Side-chain swaps in a minibinder directed at RimM

A tyrosine on an accessible strand marked the binding site on RimM, a ribosome maturation factor from Bacillota, offering both a backbone for pairing and an aromatic ring for packing.

The target sequence was: MRKEYIEAGKIVTTHGVKGEVKLYPWCDDPEMFLDIETIYLDAKGQKPMTLEGVRFAKEMPLLKLEGIHSIDDAAKLRDKIIYIHRDDIPMKEGEYLIQDLMGLKVVDIDDGHLYGELTQVSPTGANDVYHIRFADGKERLIPAIPQVVLEVDLDGGVMKIRPLEGLFDDED

The starting 79-residue minibinder was: RRLFQRRRGRPFERALRTLKAKLKELKFSKKEQREILQAFLKFAARHGLGNVSDFISKLSSLKPEEAREALLKFIEALQ

Computed backbone of the complex, before any changes:
Amino acid sequence: MRKEYIEAGKIVTTHGVKGEVKLYPWCDDPEMFLDIETIYLDAKGQKPMTLEGVRFAKEMPLLKLEGIHSIDDAAKLRDKIIYIHRDDIPMKEGEYLIQDLMGLKVVDIDDGHLYGELTQVSPTGANDVYHIRFADGKERLIPAIPQVVLEVDLDGGVMKIRPLEGLFDDED
Amino acid sequence: RRLFQRRRGRPFERALRTLKAKLKELKFSKKEQREILQAFLKFAARHGLGNVSDFISKLSSLKPEEAREALLKFIEALQ
């Protein structure tokens, strides 16, 4: 269910002559990498590399990696996906990995009624919209705002919501 | 790919509150209000919140009958 090593970005090119690599990050706040000491070049955590330094070109991290000292060294890393151990990711309060939300049972916080299963998280430029597949096969959407999404219990596999008035008309 | 969901609240809440108030002002039925709210969420997920907020703000410049028709066409286009 929960992956131990999380895909966090892709090395897209070299930068400079001292072996830095430019990363296309898969997070909204690339300054997250300032808090990371180790990255991995594989999904099983078998190829660790110390993250020796991080600086930025606009919003793109420039990574200084252990043992990578030249443009030739850095070029060998092009197109590789980097991973971060789940426990090293700096999670803010109320923040969740999208992969952890997938498949959660969505229930009513007041009476425990099962609405359905979370199947998709869509960006809007602001809060996300969650897609819920109901037992009747229909997909219904909720805004991911604090008034609606009240609790996420990842260990229990449930998301507890209070739907906006009228949003799930006569739904069970 | 994105790592984290976003739960920032205020701009989305404001757009939703504005739309709900407009639906009551225009006296849509509960069923119509539900369909329009779902269409709003679908549009925001497909095209982003900015475009749907622009649509909602333009409704205030329309006569009530024109605004009702525009909202009903909005949900038709997304079904």

All structures and binding outcomes described here were computed, and none was measured. The binder's short N-terminal strand paired with the target at that tyrosine, Tyr96, while its first two helices lay around target Pro143. Each mutant was compared with the parent sequence, meaning the best design at that point.

The p.Arg2Ser/p.Arg7Ile/p.Pro11Leu mutant looked, in prediction, like a worse binder than the parent sequence. Binder Arg2, in the N-terminal loop, had formed a salt bridge with target Asp128, whereas serine only grazed the surface. On the strand, Ile7 exchanged hydrogen bonds to the target backbone for packing against target Tyr96. Position 11 made no lasting contact either way. The cost could not be assigned to any one swap.

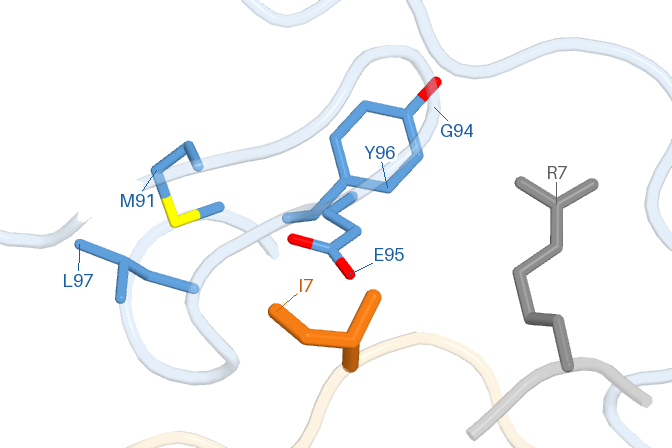
The p.Arg7Ile swap near target Gly94 and Tyr96, with the old binder overlaid on the new pose, the old side chain gray, the new one orange and target residues blue. In every panel, a dashed line is a polar contact in that particular model; only those that persist from model to model count as bonds in the text.

When p.Arg2Met was tried alone, modelled binding dropped. Methionine rested against target Asp28, giving up the arginine's salt bridge to Asp128, and neighbouring binder Leu3 lost its backbone hydrogen bonds to target Trp26 and Ile98. In this background, the arginine probably helped to hold the loop in place.

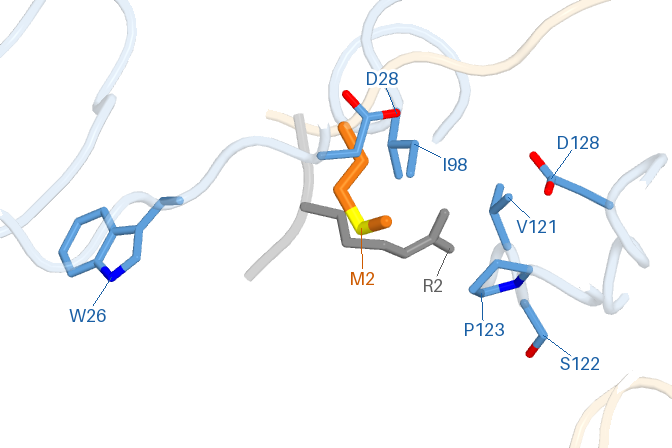
The p.Arg2Met swap beside target Asp28, Ile98 and Asp128.

As a variant of the parent sequence, p.Arg6Leu/p.Phe12Ser/p.Glu13Tyr was predicted to be a far weaker binder. It could not be placed reliably, so only the old contacts offered clues. Binder Arg6 had paired with target Asp28, while in the first helix Phe12 had covered target Val129 and Pro143, and Glu13 had bonded to target Gln147. Disturbing strand and helix together may have removed too much support.

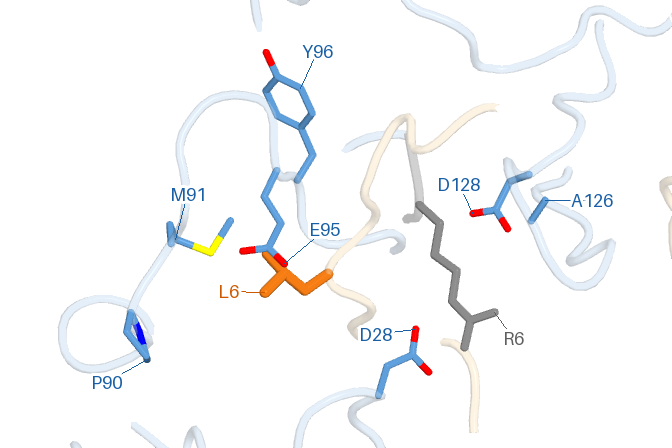
The p.Arg6Leu swap, overlaid on the earlier pose, near target Asp28, Glu95 and Asp128.

Computed binding after p.Gln5Tyr/p.Arg10Ser/p.Leu41Asp was much weaker, and no dependable pose emerged. Binder Gln5 had lain along target Tyr96, and Arg10 had lacked a steady partner. Leu41, in the binder's second helix, had nestled among target Leu141, Ile142, Pro143 and Leu167. Burying a carboxylate in that oily patch would be costly, although the bulky tyrosine may also have contributed.

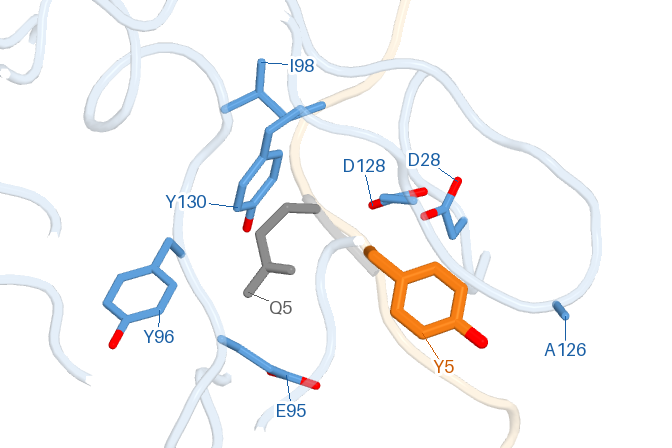
The p.Gln5Tyr swap among target Tyr96, Ile98, Asp128 and Tyr130.

According to the prediction, the p.Lys63Glu mutant bound about as well as the parent sequence. Neither side chain at this loop position engaged the target consistently, which presumably explained why reversing the charge mattered so little. The starting design remained the parent.

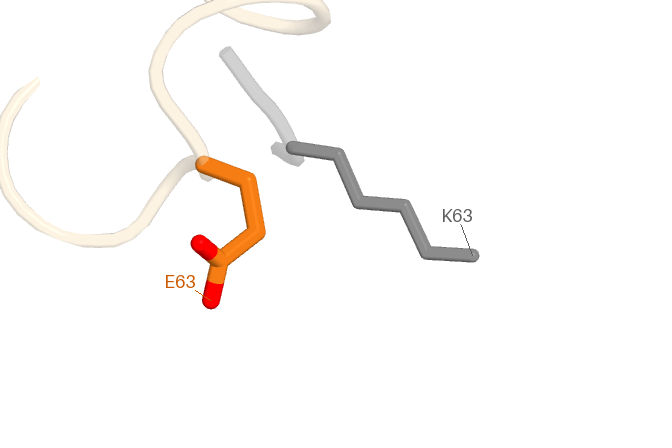
The p.Lys63Glu swap, with no target residue near enough to be drawn.

The predicted effect of p.Arg2Ser/p.Gln5Thr/p.Leu49Phe was to strengthen binding. Binder Ser2 hydrogen-bonded to target Asp28. Thr5, whose branched shape suits a strand, kept the backbone pairing with target Tyr96, packed against Ile98 and bonded to Asp128 and Tyr130. In the binder's third helix, Phe49 added packing on target Thr124 and Ala126. Together these gains apparently outweighed binder Arg6 losing its bonds to target Asp28 and Asp128. All three swaps were carried forward.

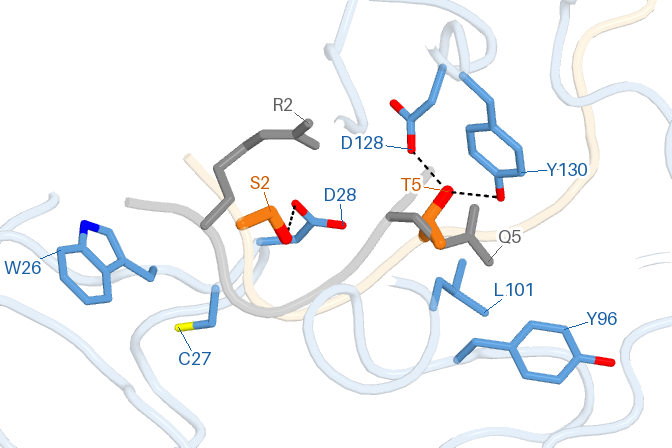
The p.Gln5Thr and p.Arg2Ser swaps with target Asp28, Tyr96, Asp128 and Tyr130.

The p.Arg7Ala/p.Glu13Asp/p.Leu41Glu mutant looked like a far worse binder in the model, with no trustworthy placement. Alanine removed a side chain that had reached target Val149, and aspartate shortened the one bonded to target Gln147. An acid again replaced binder Leu41, consistent with a hydrophobic requirement there, though that swap was not isolated.

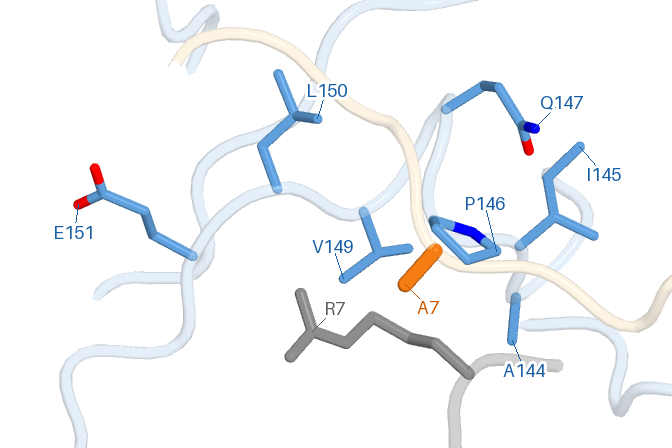
The p.Arg7Ala swap, overlaid on the earlier pose, near target Ile145, Pro146 and Val149.

With p.Arg7Asp/p.Gln38Ala, modelled binding fell. Binder Arg7 had stretched across target Ala144, Ile145, Pro146 and Val149, but the short, charged aspartate bonded to target Asn127 instead. In the second helix, Ala38 lost the glutamine's packing on target Arg140 and its hydrogen bond to the Leu141 backbone. Either loss could have mattered.

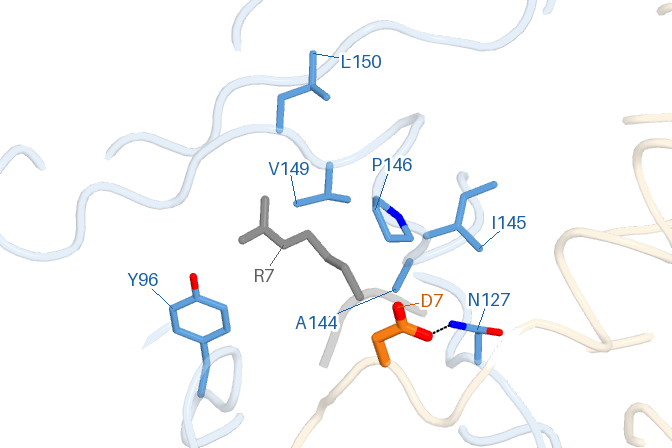
The p.Arg7Asp swap with target Asn127, Ala144, Ile145 and Val149.

On its own, p.Arg7Ile gave a stronger predicted binder than the parent sequence and was retained. Isoleucine covered the same nonpolar stretch as arginine, reached target Tyr96 and Tyr130, and formed a backbone hydrogen bond with target Gly94. The pocket seemed to prefer a branched hydrocarbon. This swap had also appeared in the first mutant, where its companions or the different background may have masked its value.

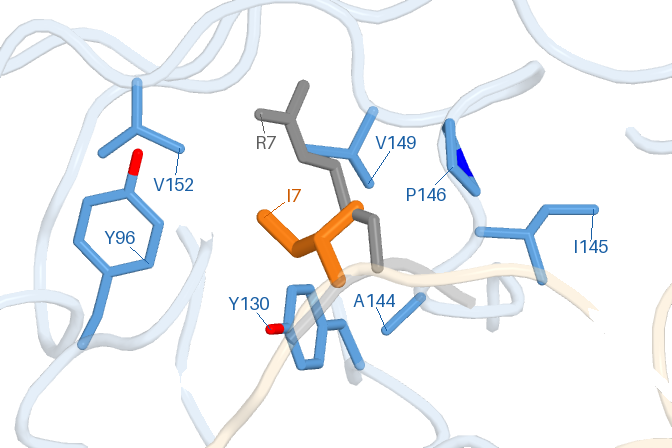
The p.Arg7Ile swap among target Tyr96, Tyr130, Ile145 and Val149.

Expected binding after p.Arg34Ser was stronger, and this swap also joined the parent sequence. Arginine in the second helix had leaned on target Gly166 and Asp169. Serine hydrogen-bonded to the target backbone at Gly166, Leu167, Asp169 and Asp170. Although that loop was acidic, it apparently gained more from a small hydroxyl group close to its backbone than from a long cationic side chain.

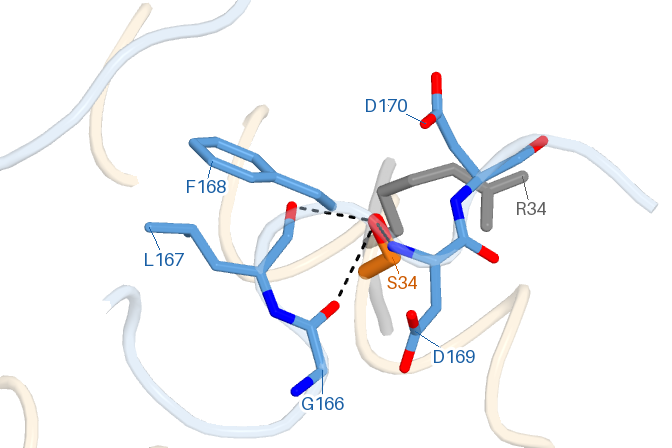
The p.Arg34Ser swap beside target residues Gly166 to Asp170.

According to the prediction, p.Thr5Tyr/p.Phe12Ser bound far worse than the parent sequence. Its position on the target was uncertain. Tyrosine may have been too large for the threonine's niche by target Ile98, Asp128 and Tyr130, while serine could hardly replace a ring lying over target Val129 and Pro143. Each new residue had featured in an earlier large decline, but neither was tested alone.

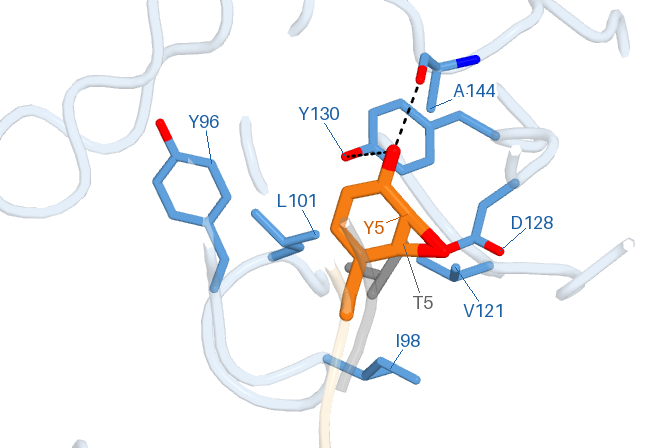
The p.Thr5Tyr swap near target Tyr96, Ile98, Asp128 and Tyr130.

The computed effect of p.Phe4Trp/p.Phe12Leu/p.Lys20Glu was to leave binding about as it was. On the strand, tryptophan kept the phenylalanine's contacts and added target Ile6, Ala8 and Trp26. In the first helix, Leu12 touched only target Asn127, and Glu20 put a negative charge near target Glu165, whose backbone the lysine had bonded. Gains and losses may have cancelled, and the swaps were not kept.

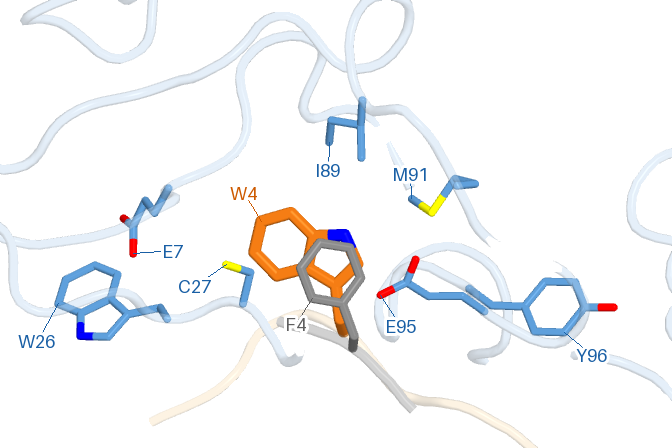
The p.Phe4Trp swap with target Trp26, Cys27, Ile89 and Met91.

The p.Phe4Arg/p.Phe12Met mutant looked like a better binder in the model and became the parent sequence. Binder Arg4 still packed against target Met32, Ile89 and Met91, while adding a salt bridge to Asp28 and a hydrogen bond to the Pro90 backbone. Binder Ser2 lost its own bond to target Asp28, and Met12 preserved the phenylalanine's contacts. Arginine's long stem and charged tip plausibly suited this mixed surface, but the two contributions were not separated.

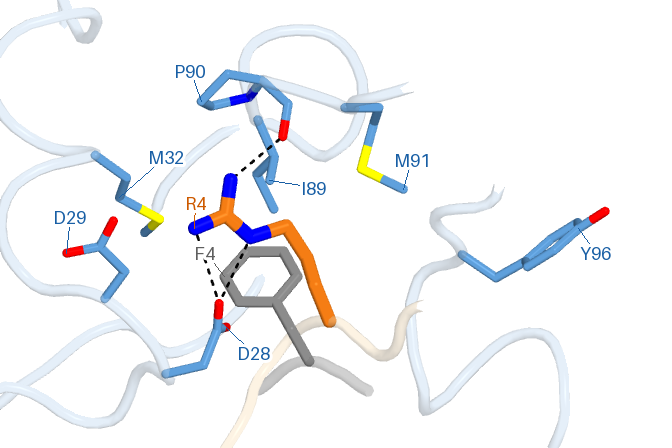
The p.Phe4Arg swap with target Asp28, Met32, Ile89 and Pro90.

When p.Thr5Arg/p.Arg6Lys was tried, modelled binding declined. Binder Arg5 formed salt bridges with target Asp28 and Asp128, and Lys6 paired with target Glu95. However, the threonine's contacts with target Tyr130 disappeared, as did the backbone hydrogen bonds from binder Leu3 and Arg4 to target Asp28. The added charge pairs seemed not to compensate for the disturbed fit.

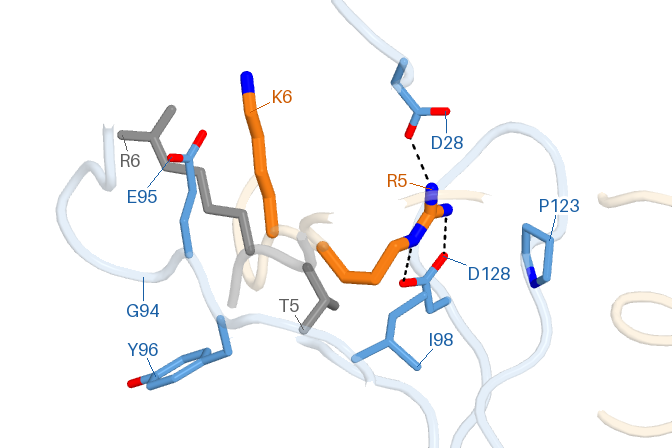
The p.Thr5Arg and p.Arg6Lys swaps near target Asp28, Glu95 and Asp128.

As a variant of the parent sequence, p.Thr5Phe/p.Arg6Tyr/p.Ile7Ala was a weaker predicted binder. Binder Phe5 lost the pairing with target Tyr96 and lay against Ile89 and Met91. Binder Tyr6 now touched target Tyr96, and Ala7 gave up the pocket that isoleucine had filled. This change of partners suggested that the strand had slipped out of register.

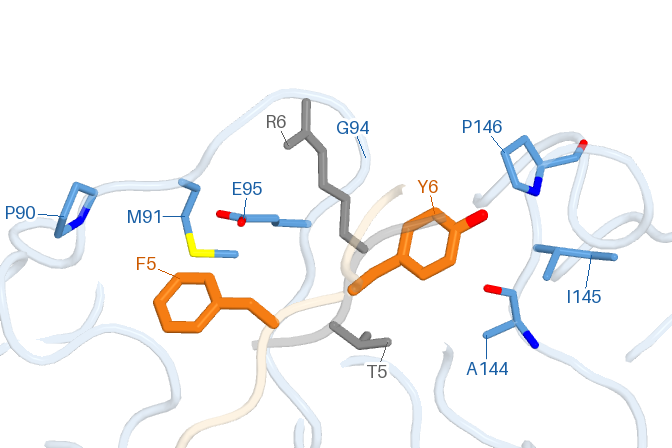
The p.Thr5Phe and p.Arg6Tyr swaps with target Met91, Gly94, Glu95 and Ala144.

Computed binding after p.Arg6Phe/p.Gly9Leu/p.Gln38Phe was weaker. Phe6 removed a positive charge from beside target Lys92, but also a hydrogen bond to the target's Glu93 backbone. In the following loop, Leu9 lost the glycine's backbone bond to target Asn127, and Phe38 could not reproduce the glutamine's bonds to target Leu141 and Leu167. Hydrophobic bulk appeared a poor substitute for these polar links.

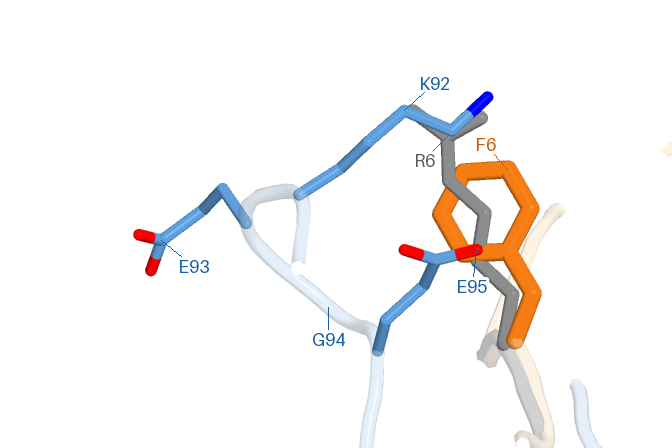
The p.Arg6Phe swap beside target Lys92, Glu93, Gly94 and Glu95.

The best design overall carried p.Arg2Ser/p.Phe4Arg/p.Gln5Thr/p.Arg7Ile/p.Phe12Met/p.Arg34Ser/p.Leu49Phe. It was predicted to bind far better than the starting design, through a confidently modelled interface.

Its sequence was: RSLRTRIRGRPMERALRTLKAKLKELKFSKKEQSEILQAFLKFAARHGFGNVSDFISKLSSLKPEEAREALLKFIEALQ

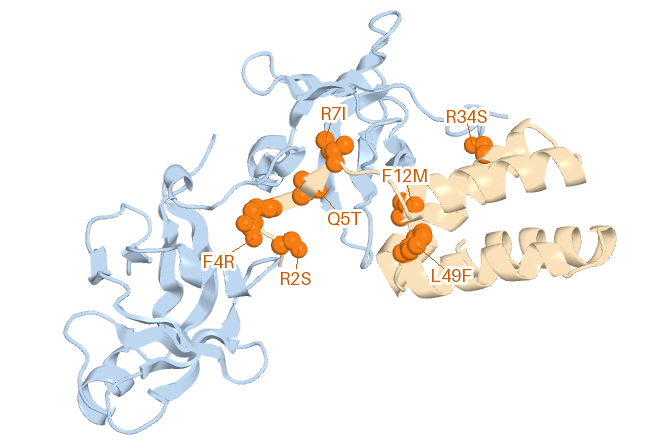
The whole final complex, with the target pale blue, the binder pale orange and side chains that differ from the start as orange spheres.

Taken together, the predictions favored a binder strand paired with target Gly94 and Tyr96, carrying a small, hydrogen-bonding threonine at position 5 and a hydrophobic isoleucine at 7, with arginine at 4 reaching target Asp28. On the binder's helices, they favored methionine or phenylalanine at 12 and leucine at 41 over target Val129 and Pro143, serine at 34 and glutamine at 38 to bond with the target backbone, and phenylalanine at 49 against target Thr124. Only the benefits of Ile7 and Ser34 were isolated by single swaps, so the other preferences were inferred from combinations.

The predictions disfavored methionine at binder position 2, along with combinations that placed a bulky residue at 5, alanine or aspartate at 7, or large hydrophobic groups at 6, 9 and 38. Most to be avoided were tyrosine at 5, serine at 12 and an acid at 41, since every large predicted loss included at least one of them.